Engineer: The target is a type II toxin-antitoxin system RelE/ParE family toxin from the TACK group, possibly just one domain of it: MPEHYRRRILELLLTLRENPVPAEYYDVRKLRGYTDIYRVRIGDIRVIYEILWKEREVDVLLVEWRRRAYR

The starting minibinder is: DDDDELMRLILRVFATDDDALVIAVEYRDEDGNVLKERSERKELSEYDPDDEDDRKRLFSIGIRFFEELLNEIYQ

In silico complex, binder last:
């Protein structure tokens, strides 16, 4: 992952801390389903997060990307 | 793509049965193996999960762990 992508991801995480649906600055899509699951894309990187506020709360954020496979 | 491997970083914030709150970040390969992790345990009695500022503080711990693991991966 290039350095500028790392900075962009960290900026997104700081933004999500303050605003969980930052549609003004990011390509945010709500995924249809059982809970509030959102996706943000940054180039080839996908950030998928779920906002769950239940007793014994679970807050899950998944960042996925591809890197060159080892042979 | 057959030659590329899907990598994941996962941030979780959750409460345990013994009234702890755990903030964890895991770096996983495509098969789900945990290659690196950071975690911190907090007393749930010291944090109000309904308080927005407390939630932001816990998330900030997760962001720090995320940055630390990214730096380790790319050293």

Analyst: Every structure and binding effect here is computed rather than measured.

Engineer: Is there any binding benefit from L to I at position 9 with A to R at position 15?

Analyst: Yes, a predicted benefit, so this becomes the current lead. Binder strand position 9 keeps its backbone hydrogen bond to target V63 and its packing against target W65. Binder positions 15 and 16 let go of target R56. These contacts don't explain the gain, and neither edit can take sole credit.

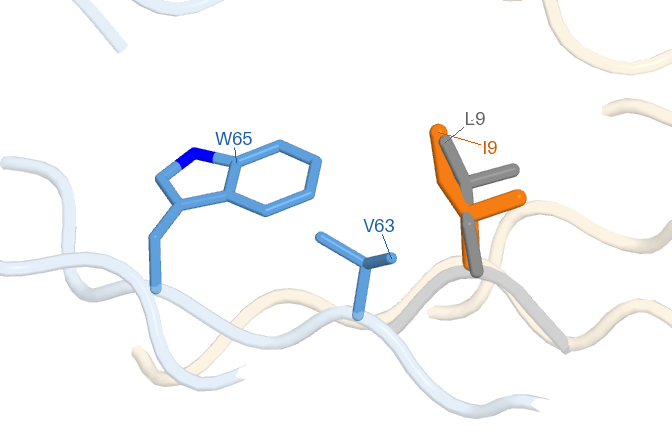
L to I at position 9 beside target V63 and W65, with the old side chain gray, the new one orange and target residues blue. In every panel, a dashed line is a polar contact in that particular model; a bond that most other predictions lack is treated as absent in the text.

Engineer: Would you expect M to F at position 7, I to L at position 9 and V to I at position 34 to help engagement?

Analyst: No, they should hinder it greatly, so the lead stays. Binder positions 7 and 9 retain their contacts with target V63, W65 and R67, while loop position 34 has no steady partner. Side-chain shape near W65 may matter, but no edit is isolated.

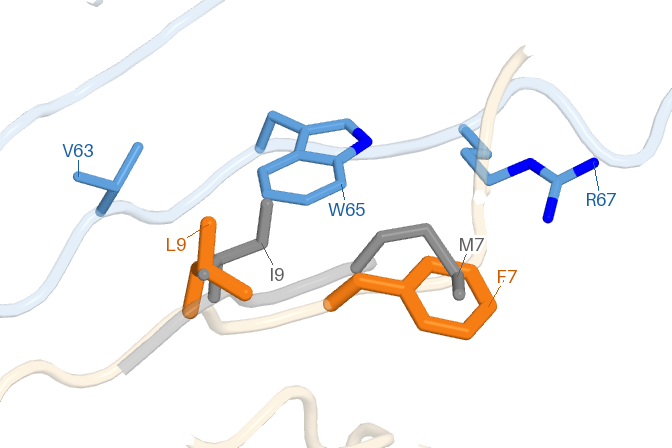
M to F at position 7 and I to L at position 9, with target V63, W65 and R67.

Engineer: Does Y to E at position 74 make the binder less effective?

Analyst: No, it's predicted to be more effective, and the edit carries forward. This helix residue stops packing against target M1 but still hydrogen-bonds to its backbone. Binder E67 gains a salt bridge with target R6, which may contribute.

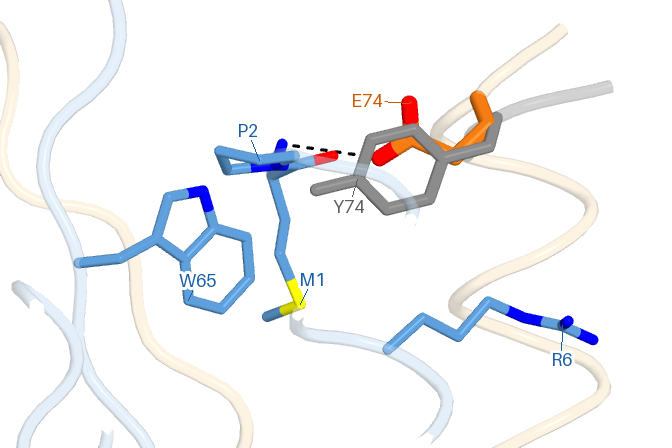
Y to E at position 74, with target M1, P2, R6 and W65.

Engineer: Would V to I at position 13 make a stronger or weaker candidate?

Analyst: Neither; it's predicted to be about equivalent, and isn't kept. Both residues bond to target D59 through the backbone, which an extra methyl group need not disturb.

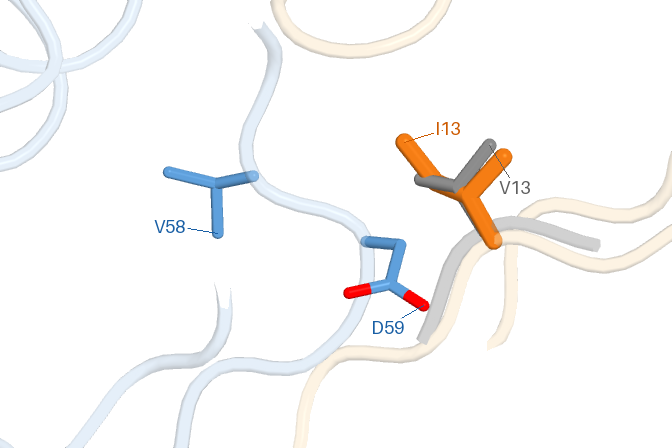
V to I at position 13, with target V58 and D59.

Engineer: What does E to R at position 37 do to affinity?

Analyst: It lowers predicted affinity, so glutamate stays. Neither residue, on the binder's third strand, steadily touches the target. Binder R55 loses contact with target E55 and binder E74 gains packing against target M1, but the cause is unclear.

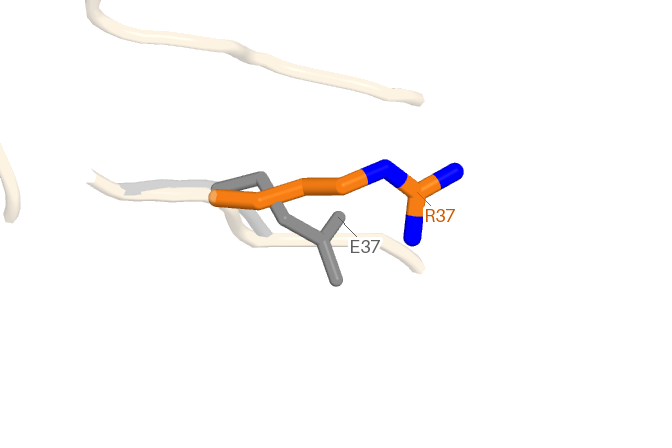
E to R at position 37, with no target residue close enough to draw.

Engineer: Any benefit from R to T at position 8, E to R at position 52 and E to D at position 74?

Analyst: No predicted benefit or harm, and the lead stands. Binder T8 still meets target L62 but gives up arginine's salt bridge to target E64. Binder position 52 loses a marginal contact with target E57, and the shorter D74 loses the hydrogen bond to target M1. Individual effects could be small or could cancel.

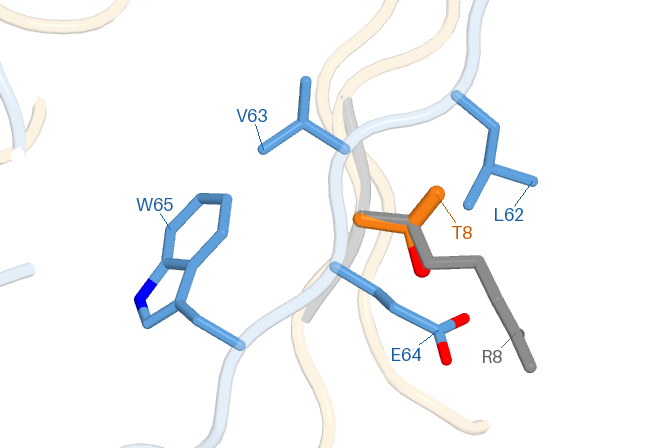
R to T at position 8, with target L62, V63, E64 and W65.

Engineer: Should E to K at position 5 with F to Y at position 59 help engagement?

Analyst: No, they're expected to hinder it severely, and both are dropped. Binder K5 keeps the backbone bond to target R67, but a like charge replaces the salt bridge. On the binder's helix, Y59 retains target R17 and loses target V58, perhaps because its hydroxyl suits that nonpolar contact poorly. Either edit could be responsible.

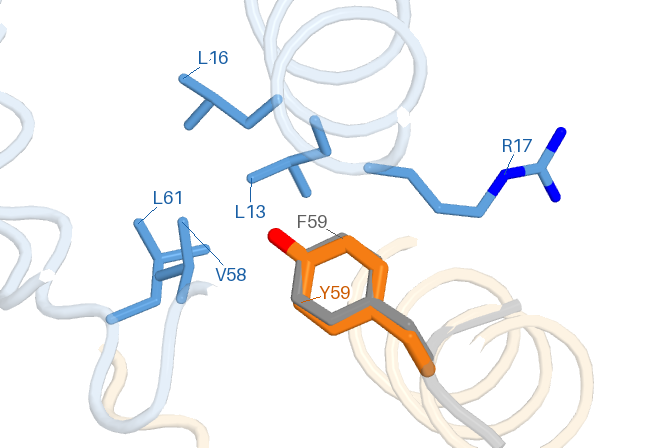
F to Y at position 59, with target L13, L16, R17, V58 and L61.

Engineer: Does S to N at position 60 render the binder less effective?

Analyst: Yes, less effective in the prediction, so serine stays. Both helix residues hydrogen-bond to target R17, and asparagine also rests against it. The extra bulk may fit less comfortably, though the contacts don't establish that.

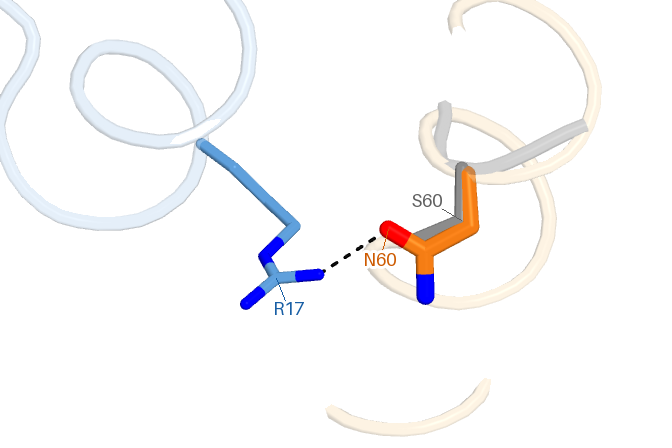
S to N at position 60, with target R17.

Engineer: Is the variant with R to L at position 8 stronger or weaker?

Analyst: Weaker, as modelled, and it's set aside. Leucine lies against target L62 and E64 as arginine does, but cannot form the salt bridge. Putting a nonpolar group against that carboxylate probably carries a cost.

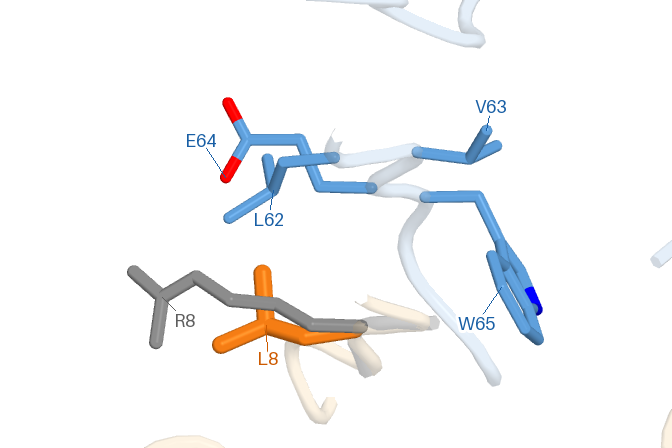
R to L at position 8, with target L62, V63, E64 and W65.

Engineer: What do R to Q at position 8 and E to F at position 74 do to affinity?

Analyst: Nothing meaningful; predicted affinity holds steady, and the lead is unchanged. Binder Q8 replaces the salt bridge to target E64 with a hydrogen bond, plausibly a workable substitute. Binder F74 trades the hydrogen bond to target M1 for packing against M1 and W65.

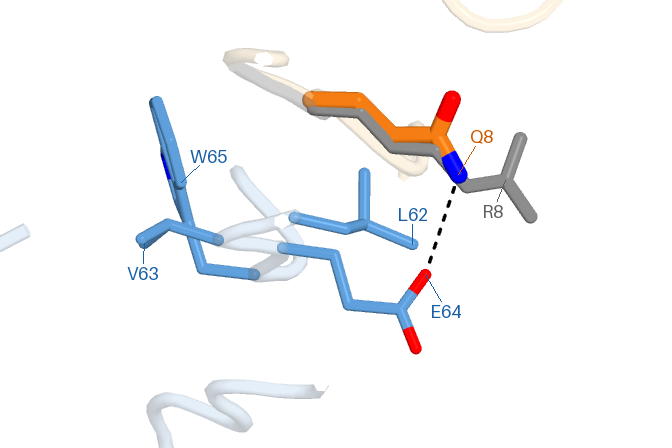
R to Q at position 8, with target L62, V63, E64 and W65.

Engineer: Any benefit from V to I at position 13, L to A at position 21 and E to Y at position 74?

Analyst: Yes, a predicted benefit, and all three enter the current lead. The restored tyrosine packs against target M1, W65 and R67 and hydrogen-bonds to the first two. Binder I73 gains a backbone hydrogen bond to target R67. Binder position 13 keeps its backbone pairing, while position 21 has no steady target contact either way. Tyrosine's contacts may help, but glutamate beats it in the earlier setting, so its value may depend on the accompanying edits.

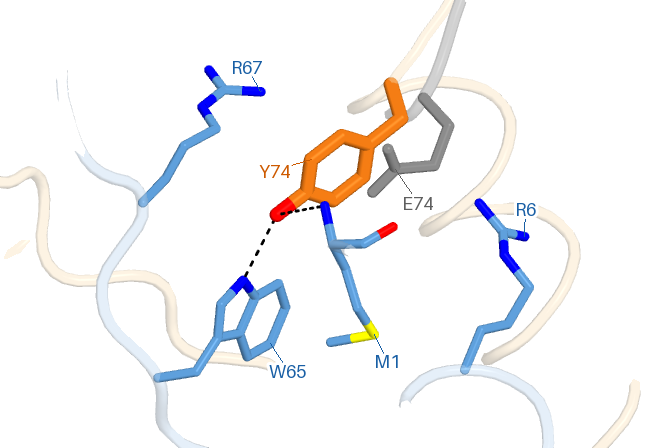
E to Y at position 74, with target M1, R6, W65 and R67.

Engineer: Would you expect E to A at position 52 to help engagement?

Analyst: No, modelled engagement seems unaffected, and the edit isn't kept. This helix glutamate only grazes target E57, so alanine probably has little to lose.

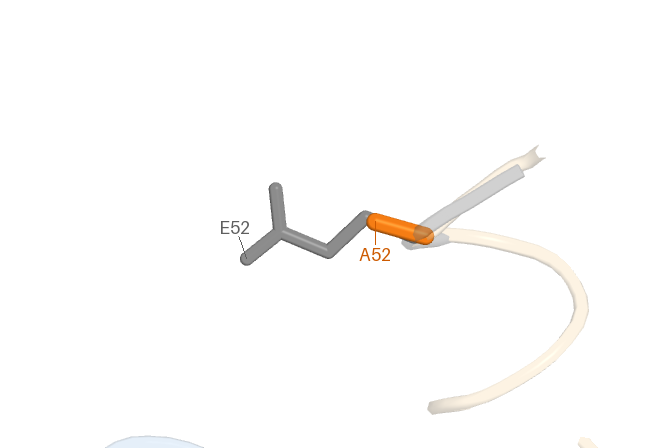
E to A at position 52, with no target residue close enough to draw.

Engineer: Do L to F at position 6 and L to P at position 11 make the binder less effective?

Analyst: Yes, far less effective by prediction, so both leucines stay. Binder F6 adds target W65 to its contacts with E64 and R66. Binder P11 touches target V60, but the backbone bonds from binder positions 11 and 13 to target L61 and D59 disappear. Proline has no amide hydrogen for strand pairing, making it a likely culprit, though it isn't tested alone.

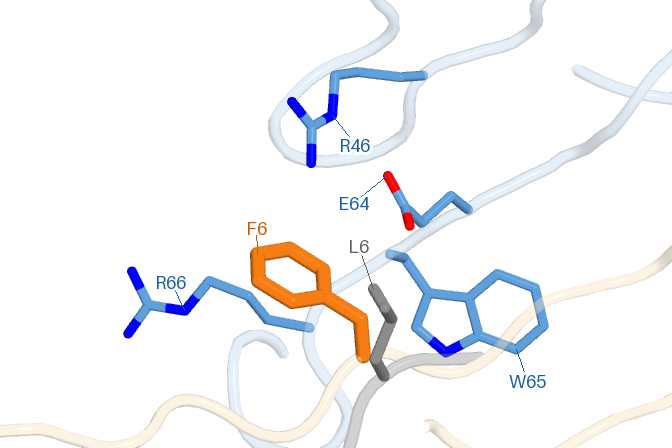
L to F at position 6, with target R46, E64, W65 and R66.

Engineer: Would L to H at position 6 give a stronger or weaker candidate?

Analyst: Much weaker, the prediction suggests, and it's discarded. Histidine still touches target E64 and R66, but binder L11 switches its backbone bond from target L61 to V60, and binder I13 loses its bond to target D59. Leucine may help hold the strand in alignment.

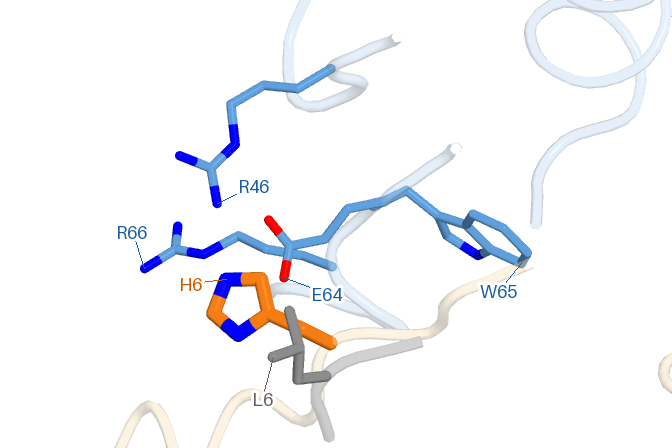
L to H at position 6, with target R46, E64, W65 and R66.

Engineer: How do R to F at position 8 and L to V at position 70 affect affinity?

Analyst: They lower predicted affinity sharply, so the lead holds. Binder F8 lies against target E64 without a salt bridge, as leucine does there. On the binder's helix, the shorter V70 keeps target R6 but no longer reaches M1 or W65. Both losses may contribute.

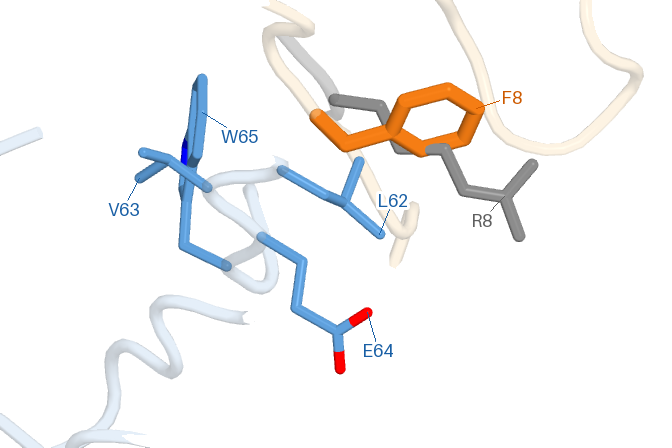
R to F at position 8, with target L62, V63, E64 and W65.

Engineer: Any benefit from I to S at position 9 with I to R at position 13?

Analyst: None. The pair is a large predicted liability and isn't adopted. Binder position 9 loses target V63 and W65, and position 13 loses target D59. The binder shifts, and its E5 separates from target R67. Branched nonpolar residues favor strands, so replacing both may undermine the pairing.

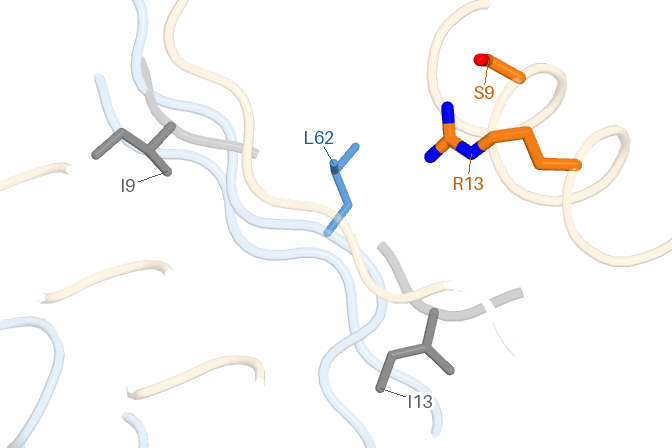
I to S at position 9 and I to R at position 13, with target L62 and the old binder laid onto the new pose.

Engineer: Would D to Y at position 4 with F to Y at position 59 help engagement?

Analyst: No, they're expected to hinder it greatly, and neither is kept. Binder loop position 4 moves from target R66 to R67, while binder Y59 again loses target V58. That repetition casts suspicion on the added hydroxyl at position 59, but neither variant isolates it.

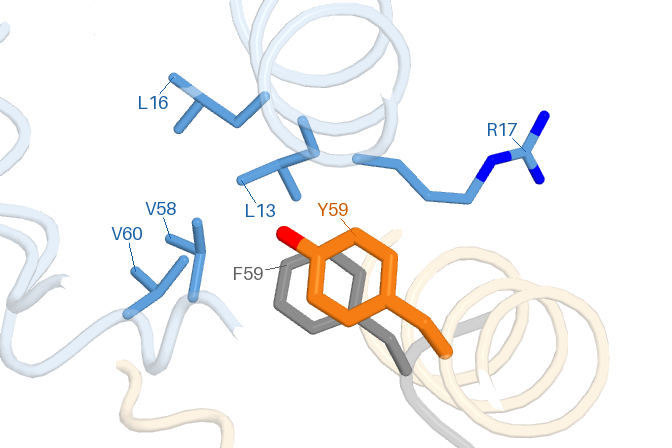
F to Y at position 59, with target L13, L16, R17, V58 and V60.

Engineer: Which design comes out best overall?

Analyst: The current lead, predicted to be far better than the start, with a confidently modelled interface. It carries L to I at position 9, V to I at position 13, A to R at position 15 and L to A at position 21.

Its sequence is: DDDDELMRIILRIFRTDDDAAVIAVEYRDEDGNVLKERSERKELSEYDPDDEDDRKRLFSIGIRFFEELLNEIYQ

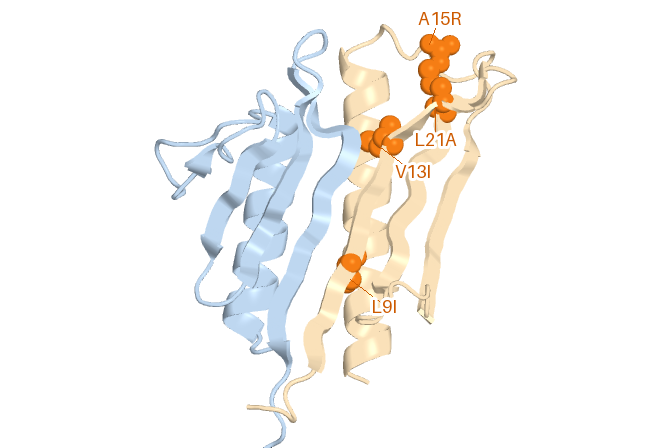
The final complex, with the target pale blue, the binder pale orange and side chains that differ from the start as orange spheres.

Engineer: So what does this target want from a binder?

Analyst: The predictions favor an unbroken strand whose positions 5, 7, 9, 11 and 13 pair with the backbone of target R67, W65, V63, L61 and D59. Along it, they favor an acid at 5 facing target R67, leucine at 6 and 11, methionine at 7 and isoleucine at 9 against target W65, and valine or isoleucine at 13. Arginine at 8 complements target E64, though glutamine and threonine appear tolerable in combination with other edits.

On the binder's helix, they favor nonpolar side chains: F59 against target R17 and V58, I63 and F66 against the target's helix, and L70 reaching target M1 and W65. Positions 63 and 66 are supported by contacts alone. A small serine suits position 60, while the preference at 74 seems to depend on context.

The predictions disfavor histidine at binder position 6, bulky nonpolar residues at 8, arginine at 37 and asparagine at 60. Combined edits also argue against lysine at 5, proline at 11, polar replacements at 9 and 13, tyrosine at 59 and a shorter side chain at 70.